Student: The target is a DUF2787 domain-containing protein from Vibrio, with this sequence: MAMMTINPISVVDIHHDLKGQIIQSVHEQLAKNSKQVLDNIHYVTIRIKDSQYSAQLGGLRPVEIALKRRGIHQWELAYISVYGYLTPQSIALTRWLDFDFQSGKCLLAPKGDWQKMDGNPRAVKLYHQWESAFLSAITDSQFDEVKVMLIG

The starting design is a 69-residue minibinder: MKNVDLSKVAWGNRALLLRYIEVKKSENDPKFKKLKEQVAKKVKEEYGVDVSDKIDELAKLLKKRILGE

Structure prediction before any mutation:
Amino acid sequence: MAMMTINPISVVDIHHDLKGQIIQSVHEQLAKNSKQVLDNIHYVTIRIKDSQYSAQLGGLRPVEIALKRRGIHQWELAYISVYGYLTPQSIALTRWLDFDFQSGKCLLAPKGDWQKMDGNPRAVKLYHQWESAFLSAITDSQFDEVKVMLIG
Amino acid sequence: MKNVDLSKVAWGNRALLLRYIEVKKSENDPKFKKLKEQVAKKVKEEYGVDVSDKIDELAKLLKKRILGE
């Protein structure tokens, strides 16, 4: 089992269950394909979705989580992106919420401006609201598709 | 419409393009070919379009949107 540690971030406290879920998703991908290893991998993306999510019927918005390698066992959360439909008539997904930890910027509403996270209490509040809801949905098995991509 | 929004392509391939940007800065890394192929393959699967000759443009769109300050 590949050792992975997700480094802390100064702008928000990442919940230990989120770290555990991310690591578990990566380990499950590695277990599916014995030829896949982390040795020369520099980024990992995890895309988590509800296959029944639609503009008209709703459901859970898809999420992409990205990790960047910082050391042999050390990974850093690079960004979290949430996508959604703006209206029941929408035909394409739009960035709904985005925390880009590498640039220190976030998008807190689909039609909003990118803003810095440092010194931004609303960004911290919305991150924890998203994290709590996401972990609850994971616990209740409300997402049914997980895709992990290893980037060399 | 078969016209593909390159901004959406760039954001949909954010991690791949971030890695491409890092590798390009390191110069002469043979990973350029693999990263270009990964982006082109994903875009072909998702949009039916070959963007093999637009990878630098996609990377620029991403940098501009993130680093625009």

Where does it sit on the target?

Tutor: Its first helix lies across the target's strands, where Tyr43, Tyr79, Met149 and Ile151 offer aromatic and nonpolar surface among the charged Arg47, Lys68, Arg95, Asp98 and Asp100. All structures and binding outcomes here are computed predictions, not laboratory measurements.

Student: Call the best design so far the incumbent. The first edit is Arg14Trp. In helix 1, binder Arg14 rests against target Tyr79, hydrogen-bonds to Ser81 and forms salt bridges with Asp98 and Asp100. Is this mutant predicted to bind more tightly than the incumbent?

Tutor: No, far less tightly, and the prediction gives it no reliable placement. Tryptophan is bulky and neutral, so it probably cannot replace a positive group held between two carboxylates.

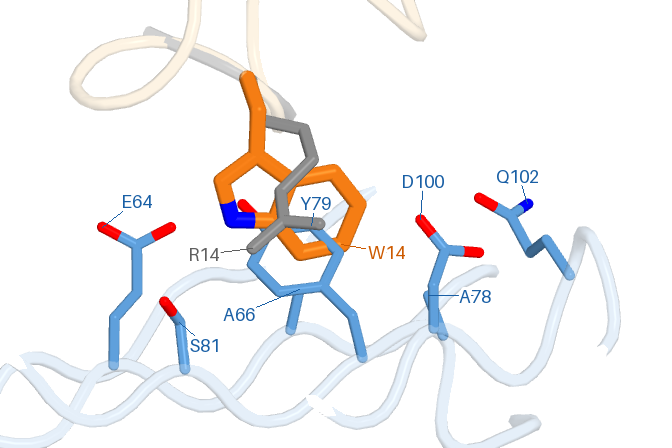
Arg14Trp overlaid on the incumbent's pose, with the old side chain gray, the new one orange and target residues, including Tyr79, Ser81 and Asp100, blue. Throughout, dashed lines are the polar contacts of just the one model drawn; the discussion ignores those that don't recur across predictions.

Student: Arg14His puts a smaller ring by those same target aspartates. Is it a stronger binder in the predictions?

Tutor: No, it is predicted to be much weaker, with an uncertain pose. Histidine can form hydrogen bonds, but it is short and mostly uncharged, which suggests that arginine's reach and charge matter.

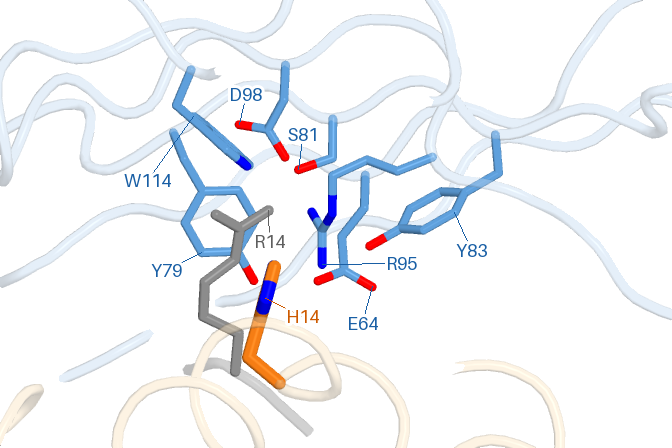
Arg14His with target Tyr79, Ser81, Arg95 and Asp98.

Student: Ala15Phe comes with Leu16Ile. Binder Ala15 touches target Tyr79 and hydrogen-bonds to it through the backbone, while binder Leu16 meets target Met149 and Ile151. How does predicted binding compare?

Tutor: It is far worse, and no dependable complex emerges. Phenylalanine may crowd a close approach, or isoleucine may fit poorly, but this pair cannot separate the two.

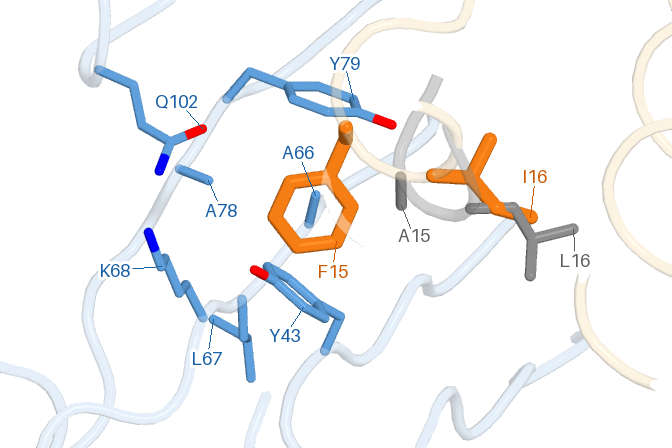
Ala15Phe and Leu16Ile with target Tyr43, Lys68 and Tyr79.

Student: Take Trp11Glu with Arg65Asp. Binder Trp11, in helix 1, lies against target Arg95 and Trp114, and binder Arg65, in helix 3, has no lasting target contact. Is the mutant expected to bind more tightly?

Tutor: Yes, tighter binding is predicted, and both edits carry forward. Glu11 forms a salt bridge with target Arg95 and touches Tyr83, while Asp65 has no steady partner. Binder Lys8 and Gln38 gain hydrogen bonds to the target backbone at Leu93 and Leu150, respectively, although binder Leu18 loses target Tyr43 and binder Glu46 loses target Arg47. Better charge matching is a plausible reason, but neither edit can be credited alone.

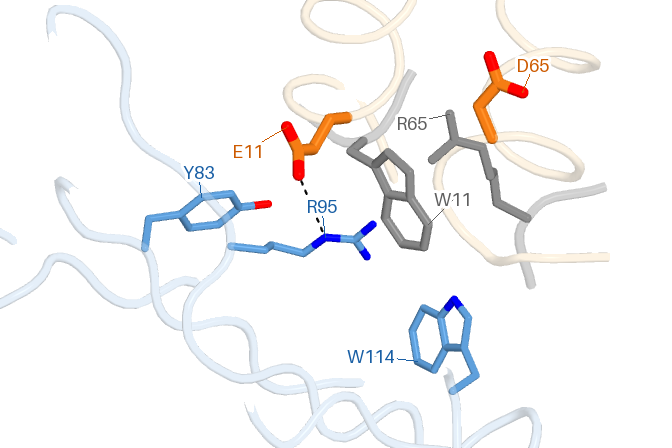
Trp11Glu and Arg65Asp with target Tyr83, Arg95 and Trp114.

Student: Gly68Leu changes a binder loop residue that only grazes target Lys105 and Trp114. Is it modelled as a stronger binder than the new incumbent?

Tutor: No, as a far weaker one, with no settled pose. Such light contacts hardly explain that. Perhaps the loop needs a backbone shape that glycine allows, or lacks room for a side chain.

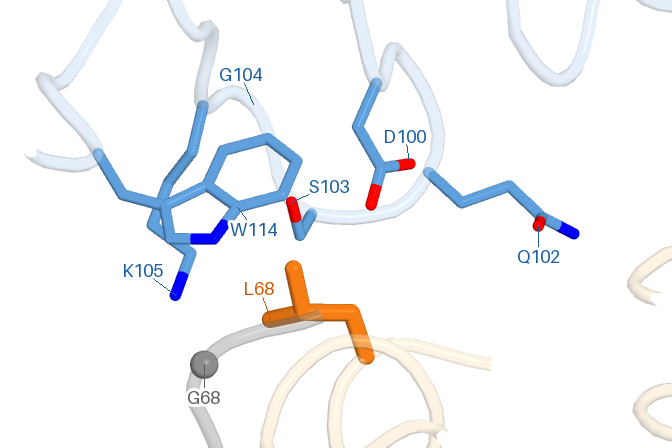
Gly68Leu overlaid on the incumbent's pose, near target Lys105 and Trp114.

Student: Leu16Val shortens the binder side chain that meets target Met149 and Ile151. How does computed binding compare afterward?

Tutor: It is much worse, and the binder's position is unclear. Valine branches right beside the backbone and suits helices less well than leucine, so both packing and helix stability may suffer.

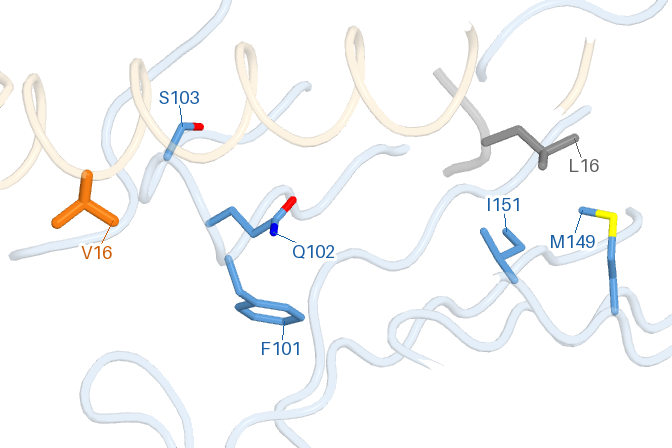
Leu16Val overlaid on the incumbent's pose, near target Met149 and Ile151.

Student: Ile66Glu is in helix 3, where the backbone of binder Ile66 hydrogen-bonds to target Arg95. Does the prediction show tighter binding?

Tutor: No, it shows far looser binding and no trustworthy pose. Glutamate could make the same backbone bond, so that contact is no explanation. Isoleucine's nonpolar bulk may help hold this end of the binder in place.

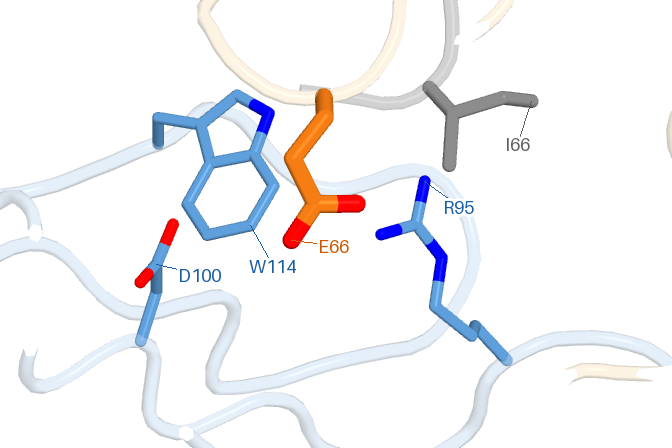
Ile66Glu overlaid on the incumbent's pose, near target Arg95, Asp100 and Trp114.

Student: Arg14Ala comes with Glu22Val. Binder Arg14 still meets target Tyr79, Ser81, Asp98 and Asp100, and lies near the like-charged Arg95. Binder Glu22, along the same helix, touches and hydrogen-bonds to target Tyr43 and pairs with Lys68. Is this a stronger predicted binder?

Tutor: No, a much weaker one, which the prediction cannot place reliably. Both edits remove side chains that make salt bridges, a likely cause, though their shares are unknown.

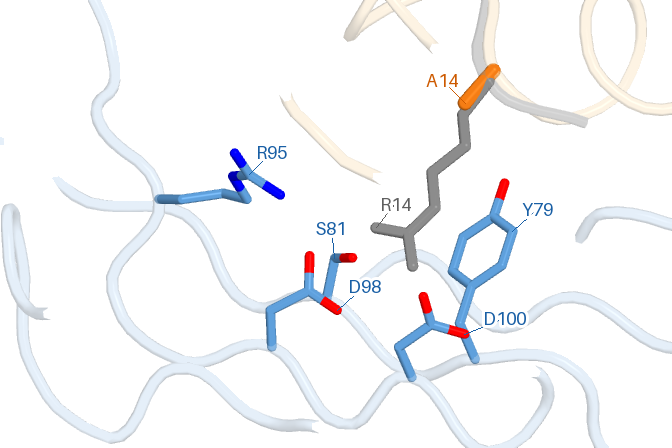
Arg14Ala overlaid on the incumbent's pose, near target Ser81, Asp98 and Asp100.

Student: What about Ala15Met with Gln38Ile? Binder Ala15 sits against target Tyr79, and binder Gln38, in helix 2, hydrogen-bonds to the backbone of target Leu150. How does modelled binding compare?

Tutor: It is far worse, with no clear pose. Methionine may be too large for alanine's space, and isoleucine's side chain cannot hydrogen-bond. Either or both could be responsible.

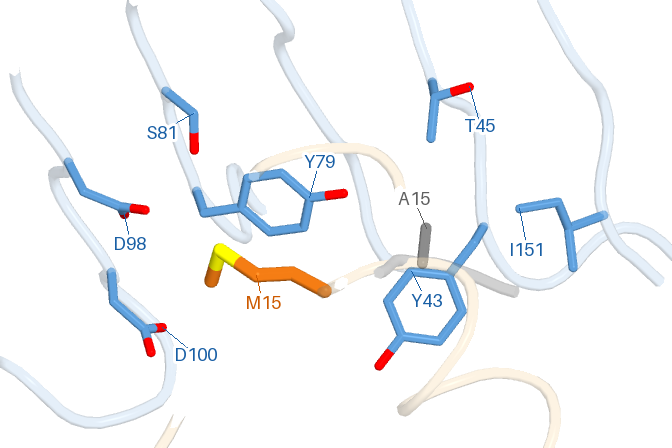
Ala15Met overlaid on the incumbent's pose, near target Tyr43, Thr45 and Tyr79.

Student: Asp29Ile changes a residue in binder helix 2 that has no steady contact with the target. Is the mutant predicted to bind more tightly?

Tutor: Yes, it is, and it becomes the incumbent. Ile29 makes no steady contact either. Elsewhere, binder Glu46 regains its salt bridge with target Arg47, and binder Asp65 gains one with target Arg95. Binder Ile66 trades its backbone bond to target Arg95 for packing against Trp114. The effect may pass through the binder's own fold, but the contacts do not show how.

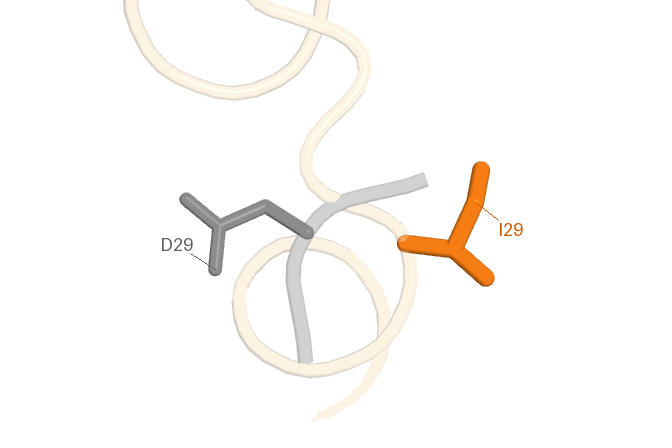
Asp29Ile, with no target residue close enough to be drawn.

Student: Now Leu16Ile comes alone, at the binder position facing target Met149 and Ile151. Is it computed to be a stronger binder?

Tutor: No, far weaker, and its computed placement is uncertain. In this incumbent, then, the edit is harmful without Ala15Phe. Isoleucine matches leucine in size but branches like valine, so shape probably matters more than nonpolar bulk alone.

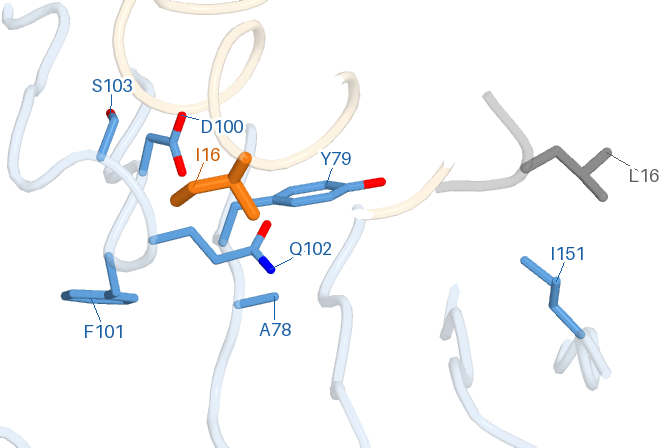
Leu16Ile overlaid on the incumbent's pose, near target Tyr79 and Ile151.

Student: Consider Arg19Lys in helix 1. Binder Arg19 lies against target His42, Tyr43, Ile151 and Gly152, hydrogen-bonding to His42 and the Gly152 backbone. How does predicted binding compare after this edit?

Tutor: It is much worse. Lys19 keeps most of those contacts but loses the His42 hydrogen bond and the packing against Gly152. Binder Leu18 loses target Tyr79, binder Asp65 loses target Arg95, and binder Ile66 and Leu67 change their contacts around target Arg95 and Trp114. Positive charge seems insufficient here, perhaps because lysine lacks arginine's broad, flat end.

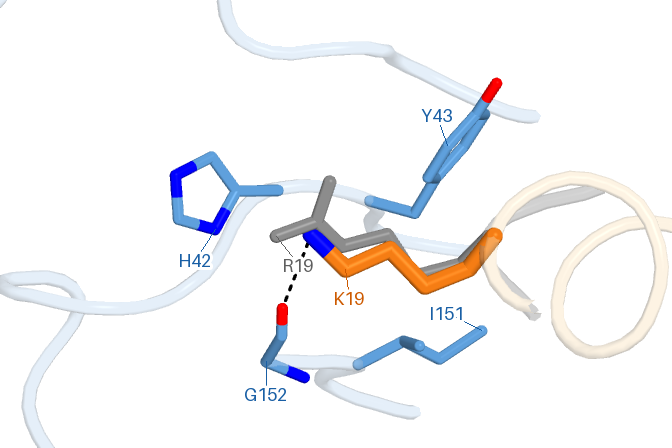
Arg19Lys with target His42, Tyr43, Ile151 and Gly152.

Student: Glu22Phe replaces the binder's partner for target Tyr43 and Lys68 with an aromatic ring. Is tighter binding expected?

Tutor: No, much looser binding is expected, with no convincing pose. A ring could lie against tyrosine, but it offers neither the hydrogen bond nor the salt bridge, which probably accounts for the loss.

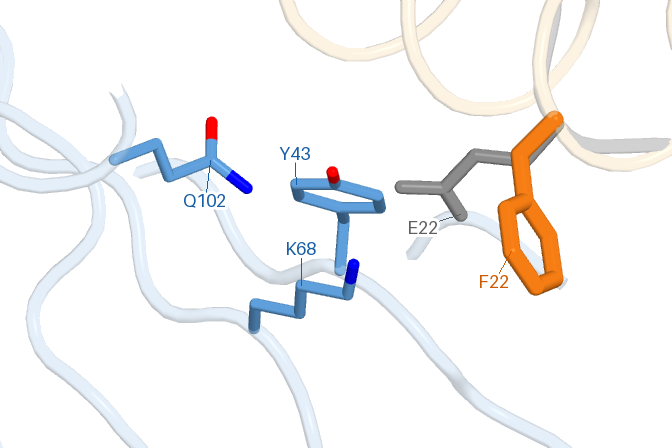
Glu22Phe overlaid on the incumbent's pose, near target Tyr43, Lys68 and Gln102.

Student: Glu22Gln alters that same partner of target Tyr43 and Lys68, and comes with Ile66Thr, where the binder now touches target Trp114. Is this modelled as a stronger binder?

Tutor: No, as a far weaker one, and its pose is unresolved. Glutamine keeps glutamate's shape without the charge, while threonine offers less nonpolar surface than isoleucine. Both changes could hurt, and neither is isolated.

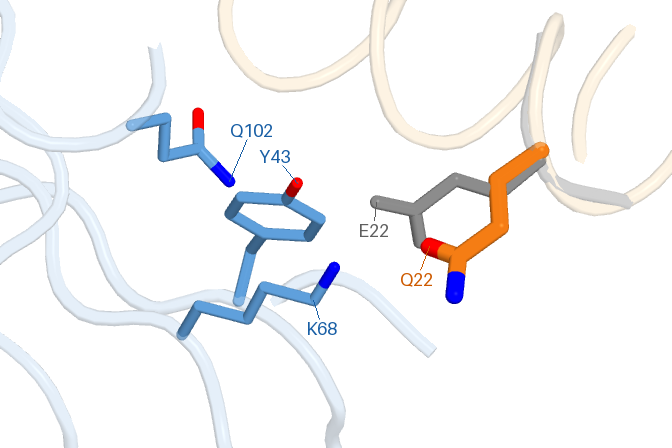
Glu22Gln overlaid on the incumbent's pose, near target Tyr43 and Lys68.

Student: Arg19Trp puts a large ring where the binder's arginine meets target His42, Tyr43, Ile151 and Gly152. How does computed binding compare with the incumbent's?

Tutor: It is better, and the edit is kept. Trp19 lies against the same residues without arginine's hydrogen bonds. Binder Ala15 gains contact with target Tyr43, and binder Ile66 recovers its backbone bond to target Arg95. Binder Leu16, Leu18 and Glu46 lose target Met149, Tyr79 and Arg47, respectively. This patch appears to reward a broad, flat group, which arginine and tryptophan have and lysine lacks.

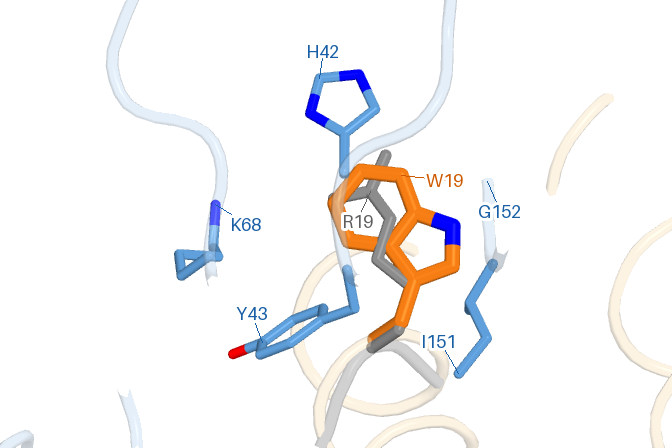
Arg19Trp with target His42, Tyr43, Ile151 and Gly152.

Student: Trp19Tyr swaps the ring covering that target patch for a smaller one with a hydroxyl. Is it predicted to bind more tightly?

Tutor: No, the prediction has it binding about as tightly, so Trp19 stays. Tyr19 keeps the packing and adds a hydrogen bond to target His42. That brings no clear gain, again suggesting that flat surface is the main need.

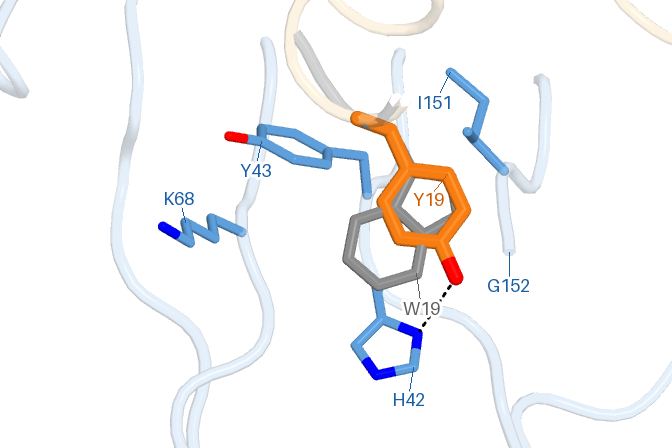
Trp19Tyr with target His42, Tyr43, Ile151 and Gly152.

Student: Which design is best overall?

Tutor: The one carrying Trp11Glu, Arg19Trp, Asp29Ile and Arg65Asp, which is predicted to bind far better than the start, with a confidently modelled interface. Its sequence is: MKNVDLSKVAEGNRALLLWYIEVKKSENIPKFKKLKEQVAKKVKEEYGVDVSDKIDELAKLLKKDILGE

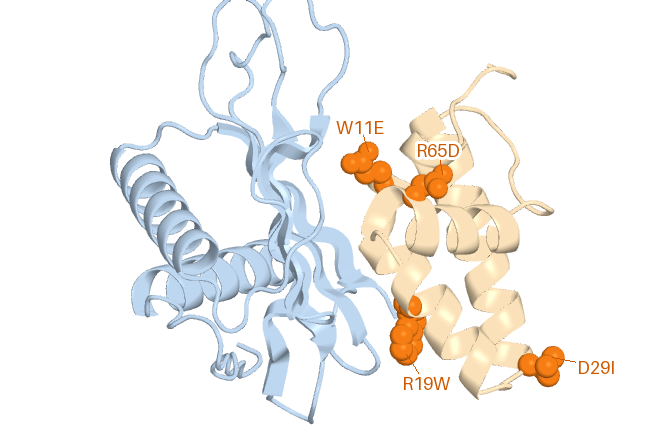
The whole final complex, with the target pale blue, the binder pale orange and side chains that differ from the start as orange spheres.

Student: What does this target want from a binder?

Tutor: The predictions favor an interface carried by helix 1, with charges matched to the target's. Binder Arg14 pairs with target Asp98 and Asp100, and binder Glu22 with target Lys68 and Tyr43. Binder Glu11 suits target Arg95, though its benefit is seen only alongside Asp65. For packing, they favor a small alanine at binder position 15 against target Tyr43 and Tyr79, leucine at 16 against target Ile151, and tryptophan or tyrosine at 19 over target His42, Tyr43, Ile151 and Gly152. Beyond that helix, they favor binder Ile29, Ile66 and Gly68, whose backbone bonds to target Lys105 in the final design.

They argue against replacing binder Arg14 or Glu22, and against valine or isoleucine at 16, lysine at 19, glutamate at 66 and leucine at 68. Large side chains at 15 also look risky, although that evidence comes only from paired edits.